Mutating a nanobody against glutamyl-tRNA amidotransferase

The target was glutamyl-tRNA amidotransferase from Lachnospiraceae, possibly a single domain of it: MIIVDVNVFILDKFYDFELNEDAKVKEVIEEIVHMVEQKEKTAFTGDIKDMILVDNFRKDILNPDYTLAQQGIDSGWNLSLV

The starting nanobody, numbered sequentially along its chain, was: EVQLVESGGGLVQPGGSLRLSCAASGRTDSIYVMGWFRQAPGKGRELVASIYIKSGTAYYPDSVEGRFTISRDNAKRMVYLQMNSLRAEDTAVYYCAAVEITPGGRLSLYWGQGTQVTVSS

A model of the two together, with the target as the first chain:
């Protein structure tokens, strides 16, 4: 588990998340959306397959088929969900 | 860089409709997603709708789902928000936003100046 700061575009807000660094990025995106809906008590409609995670430090789009750990993401990282 | 200009705001009665437009200009080829946000006096800014420019996939919060529709015209570099069944609580300044992602993965967020929507008897 790692703790990262995520800027979530659809809410224009930053969140700290505890994430499984061994999960694939596509699964991490689903988890973040679910946690945001629970925390904000807001449901959204639409397919999430176009959502991406961006590494704000290296200015790089994370590959959805690889894990956070495989792409060098660790605690204290800053990401954007778009 | 990207410039966004909103239009179509105004005064409308409850139950009425408005269509907002957002024109994007400048370096628009790398825009990934656009959205409409609104802010009422004394409240935080909230998403109203977003659309992924390439796929056309749209997102809505429950508060507007079924009443508002976002759409795009990529040839004209326009995004629209059709607002139906308007309520007093929809009164706000509506802002267009865009996320650009360059080939190098650099993310930039752009905002328009806003357009006022007032729903009043």

None of these binders was made or tested; all structures and binding effects are predictions.

The first step was V99→F + R106→E, both in the binder's CDR3. V99 lay against target F9 and V82, while R106 rested against the like-charged target K59. The pair was predicted to weaken binding greatly. F99 kept the valine's partners, but E106 found no lasting contact, and binder Y59 lost target I48. The phenylalanine may have been too bulky, though either mutation could have been responsible.

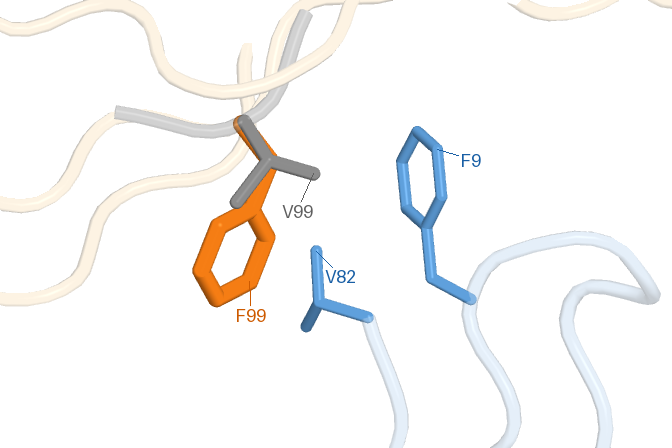
V99→F near target F9 and V82, with the old side chain gray, the new one orange and target residues blue. The close-ups each come from a single predicted structure, whose polar contacts are dashed; the text follows the consensus of the predictions, so the two can differ.

The next step, G104→D, replaced a CDR3 glycine that grazed target K59. The result was a large predicted loss. Aspartate came no closer to engaging the lysine, and binder Y52 and T57 lost touch with target M51 and D47, respectively. The loop may have needed glycine's backbone freedom.

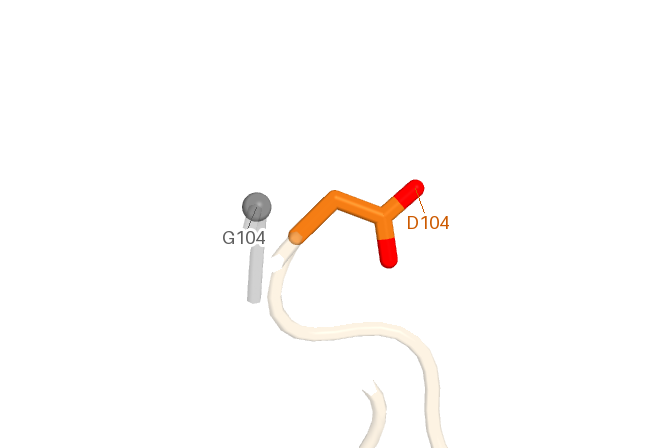
G104→D, with no target residue near enough to draw.

A97→W + G105→Q enlarged two CDR3 residues. A97 brushed target F9, and G105 skimmed target V54, K59, D60 and I61. The calculation strongly disfavored this variant. It could not be placed reliably on the target, perhaps because one of the larger side chains lacked room.

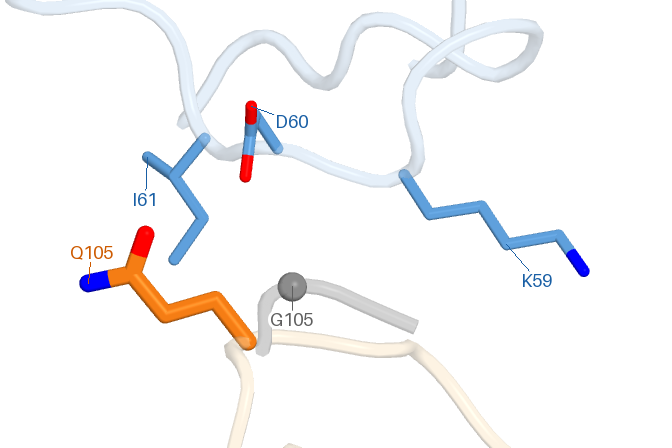
G105→Q beside target K59, D60 and I61.

In I101→A + L109→E, the original CDR3 residues met target I61 and F9, respectively. By the model, the variant was far less likely to bind. Its position on the target became uncertain. Trimming one hydrophobic side chain and putting a charge beside an aromatic ring were both plausible costs.

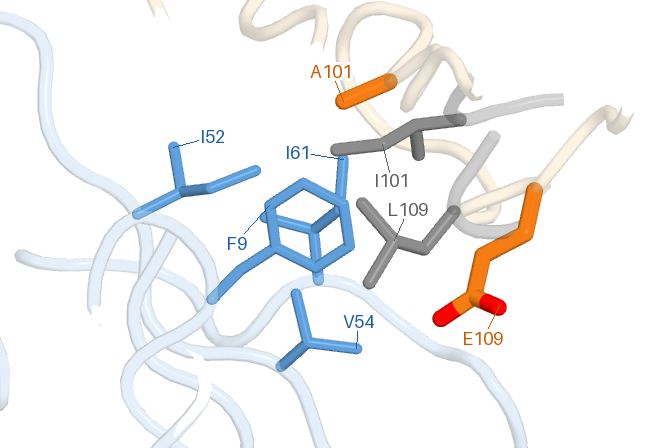
I101→A + L109→E with target F9, I52, V54 and I61.

V99→L changed only the valine lying against target F9 and V82. It was predicted to diminish binding sharply. No dependable arrangement of the complex emerged. Leucine is also hydrophobic but reaches farther, so, taken with the phenylalanine variant, this suggested a space suited to valine's compact shape.

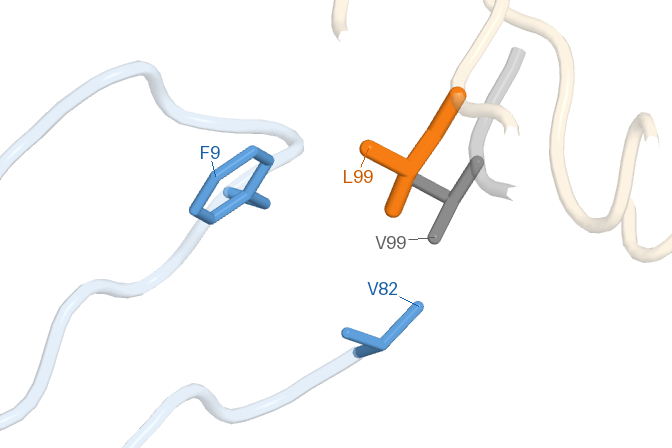
V99→L next to target F9 and V82.

G105→A + R106→P altered the glycine skimming target V54 and K59 through I61, along with the arginine beside target K59. This brought a predicted gain, and the variant became the parent. P106 rested against K59, A105 only grazed it, and binder G104 gained a backbone-to-backbone hydrogen bond with it. Removing charge repulsion may have helped, although the earlier glutamate variant had done that too. A stiffer loop was another possibility, and neither mutation could be credited alone.

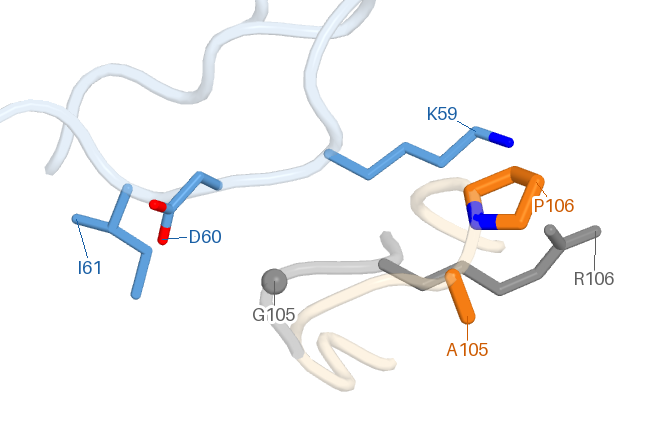
G105→A + R106→P alongside target K59, D60 and I61.

A97→M lengthened the alanine at the edge of target F9. Binding was predicted to weaken markedly. Methionine still made only glancing contact, while binder V33 and F37 lost F9 and binder Y59 lost target I48. The extra bulk probably disturbed the neighbors holding the aromatic ring.

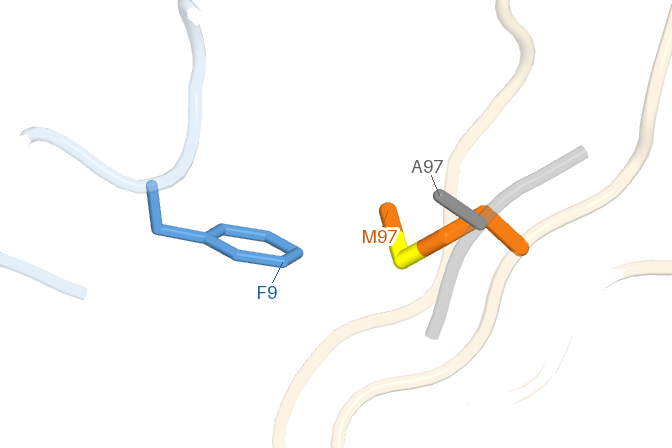
A97→M near target F9.

G35→V + A58→P came next. G35 in CDR1 lightly touched target F9, and A58 in CDR2 brushed target T45, G46 and D47. The outcome was a large predicted loss. The model gave no trustworthy placement. Proline may have distorted the CDR2 backbone, but its effect was not separated from valine's.

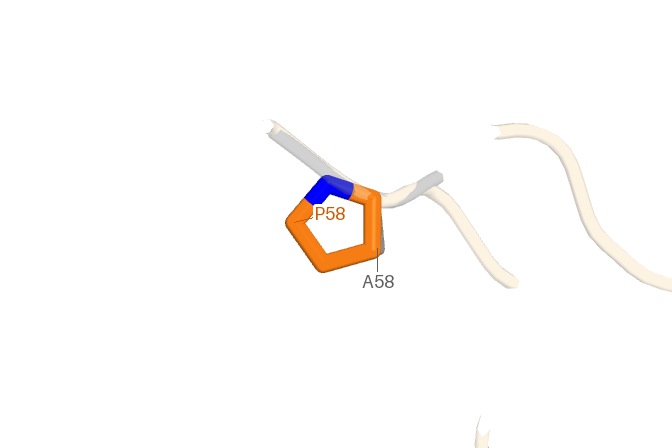
A58→P overlaid on the parent's pose, with no target residue close enough to show.

Y32→Q + Y59→F replaced two tyrosines. Y32 in CDR1 hydrogen-bonded to the backbone of target D50 and lay against I52 and V82; Y59 in CDR2 spanned target I10, F44, T45, G46, I48 and M51. The pair was heavily disfavored by the calculation. The binding geometry was unresolved. Glutamine gave up a ring and phenylalanine only a hydroxyl, making position 32 the likelier, though unproven, cause.

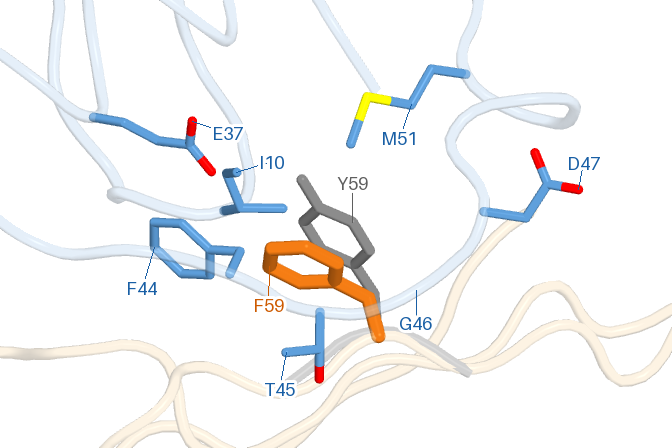
Y59→F overlaid on the parent's pose, among target residues including I10, F44, T45 and M51.

S55→R + A97→M changed a CDR2 serine hydrogen-bonded to target D50 and the alanine near target F9. This variant was much less likely to bind, by the model. It had no reliable position. Arginine could in principle pair with D50 or be repelled by target K49, but A97→M had already been costly alone, so little was learned about position 55.

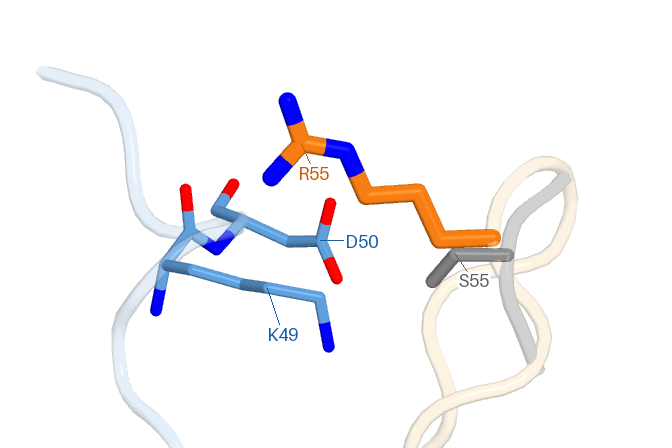
S55→R overlaid on the parent's pose, beside target K49 and D50.

I101→A + G104→A addressed the isoleucine touching target I61 and the glycine bonded to the backbone of target K59. A steep predicted loss followed. The complex could not be modeled with confidence. Lost hydrophobic contact, a strained loop or both might have accounted for it.

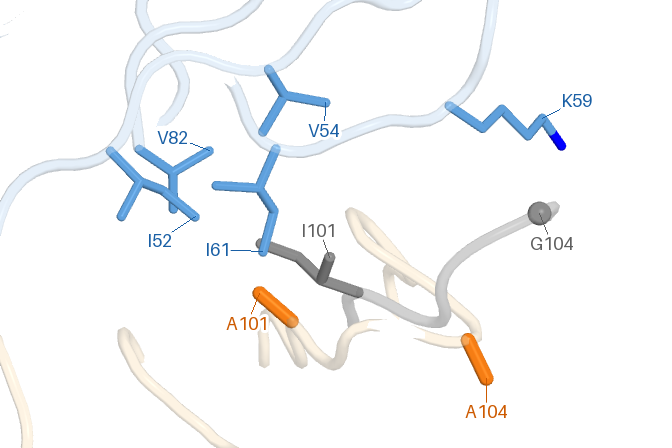
I101→A + G104→A with target I52, V54, K59, I61 and V82.

Y52→D + G104→H replaced a CDR2 tyrosine lying across target D50, M51 and V82, plus the same K59-bonded glycine. The mutations were predicted to diminish binding severely. How the variant would sit was unclear. Aspartate would put a negative charge near D50, but every replacement of G104 had also accompanied a loss, leaving the cause ambiguous.

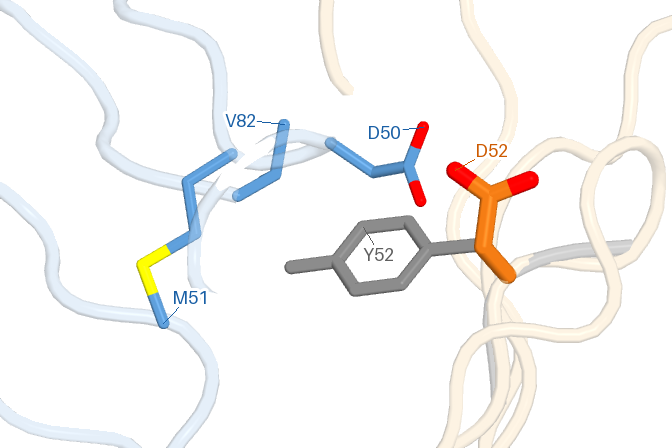
Y52→D overlaid on the parent's pose, near target D50, M51 and V82.

S50→G removed a small CDR2 side chain that just reached target F9 and I10. The calculation disfavored it by a wide margin. Glycine made no persistent contact, and binder Y59 lost target F44, T45 and G46. The serine may have mattered mainly by supporting its neighbors.

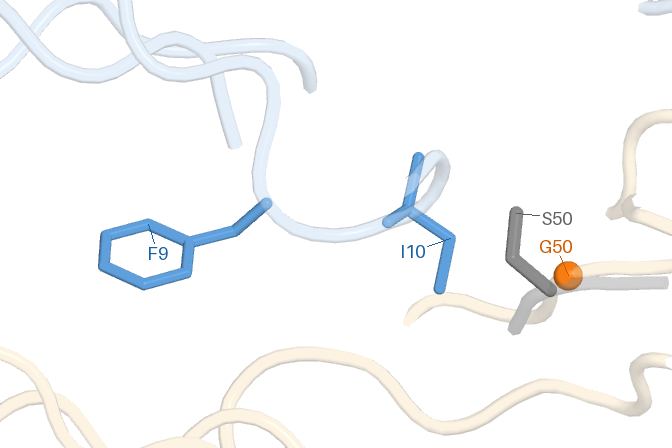
S50→G near target F9 and I10.

L107→K swapped a CDR3 leucine resting against target V54. The model judged binding far less likely. It found no convincing placement, plausibly because a charged side chain suited this nonpolar contact poorly.

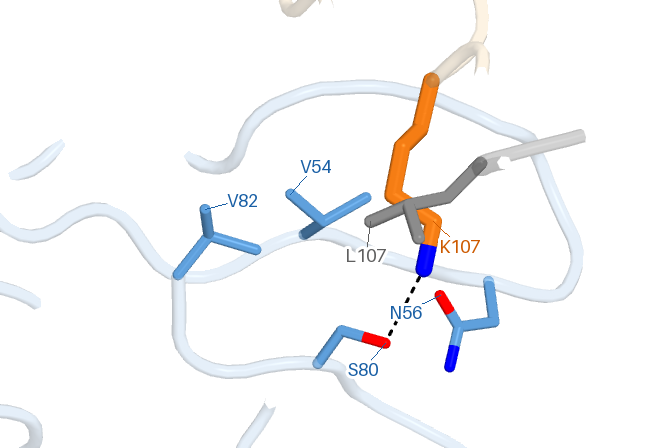
L107→K with target V54, N56, S80 and V82.

V33→F + L107→A changed the CDR1 valine against target F9 and V82 and the leucine against target V54. Together they gave a large predicted loss. The orientation of the binder was left in doubt. Phenylalanine might have crowded F9, while alanine, like lysine, would have sacrificed leucine's hydrophobic fit.

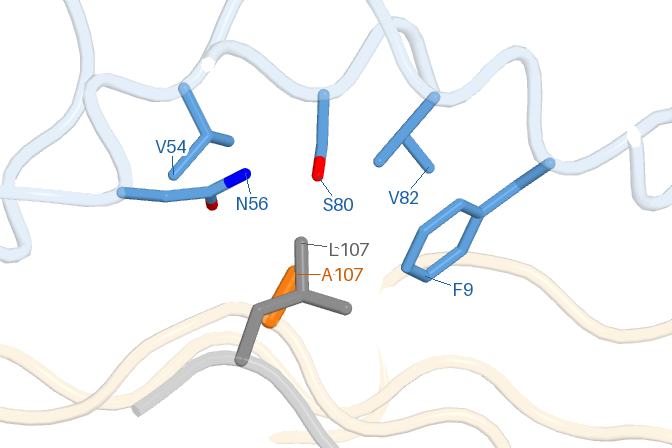
L107→A with target F9, V54, N56, S80 and V82.

Y59→L replaced the CDR2 tyrosine spread over target I10, F44, T45, G46, I48 and M51. It was predicted to strengthen binding and was carried into the new parent. Leucine retained only I10, F44 and G46. However, binder framework residue D62 gained hydrogen bonds to target T42 and the A43 backbone, and binder E65 gained one to target T45. The smaller side chain probably let the framework settle against this target loop.

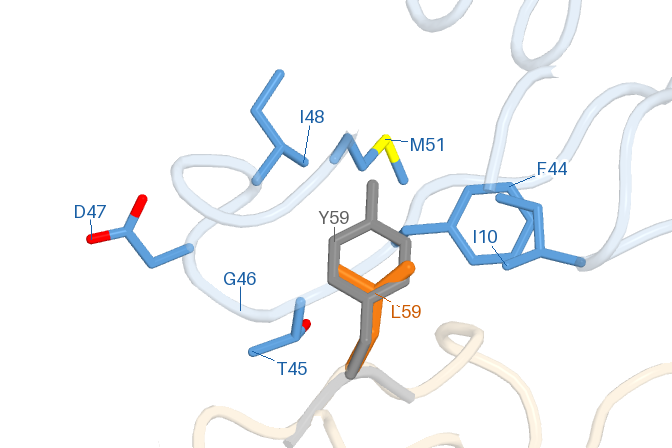
Y59→L among target residues including I10, F44, T45 and G46.

A105→D put an acid in place of the CDR3 alanine grazing target K59. Predicted binding was essentially unchanged, so the parent was kept. Aspartate also just brushed the lysine, suggesting that the opposite charges were not positioned to form a salt bridge.

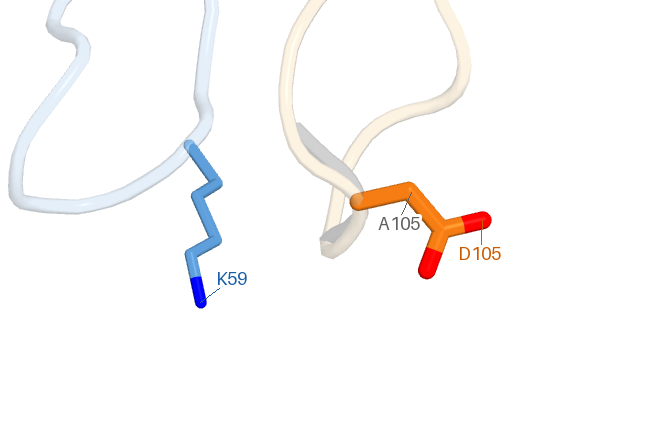
A105→D beside target K59.

G35→I added a side chain to the CDR1 glycine lightly touching target F9. The calculation rated it about level with the parent, which was retained. I35 met target I10, binder F37 and L47 gained target L11, and binder I101 gained target V82. Meanwhile, binder V33 lost F9 and V82, and F37 lost F9. These exchanges apparently canceled out. Tolerance of isoleucine also pointed toward A58→P as the trouble in the earlier G35→V pair.

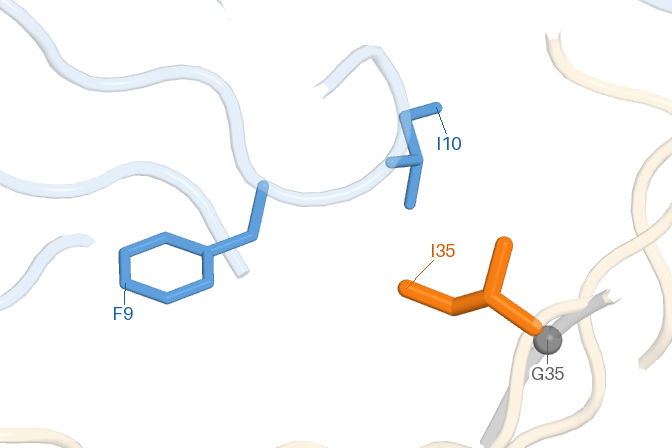
G35→I near target F9 and I10.

The best design carried Y59→L + G105→A + R106→P and was far more likely to bind than the start, by the model: EVQLVESGGGLVQPGGSLRLSCAASGRTDSIYVMGWFRQAPGKGRELVASIYIKSGTALYPDSVEGRFTISRDNAKRMVYLQMNSLRAEDTAVYYCAAVEITPGAPLSLYWGQGTQVTVSS

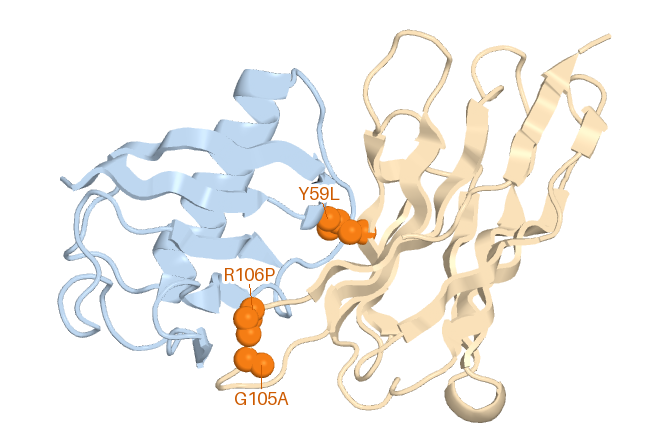
The final complex, with the target pale blue, the binder pale orange and the mutated side chains as orange spheres.

The predictions favored closely fitted hydrophobic side chains around target F9, I10 and V82, supplied by binder V33, F37, L47, A97, V99 and L109. Alanine suited position 97 and valine position 99, with larger replacements disfavored. Binder I101 and L107 added nonpolar cover for target I61 and V54, and the small S50 was worth keeping despite its slight contact.

At target D50, the modeled interface used hydrogen bonds from binder Y32, S55 and T57, with the Y52 ring alongside. At the target loop from T42 to G46, the calculation preferred leucine to tyrosine at binder position 59, accompanied by hydrogen bonds from Y60, D62 and E65.

Near target K59, the predictions favored glycine at binder position 104, bonded through its backbone, followed by alanine (or aspartate) and proline. Adding acids opposite the lysine brought no predicted gain. Overall, they argued against crowding F9, putting charge on hydrophobic contacts or replacing G104.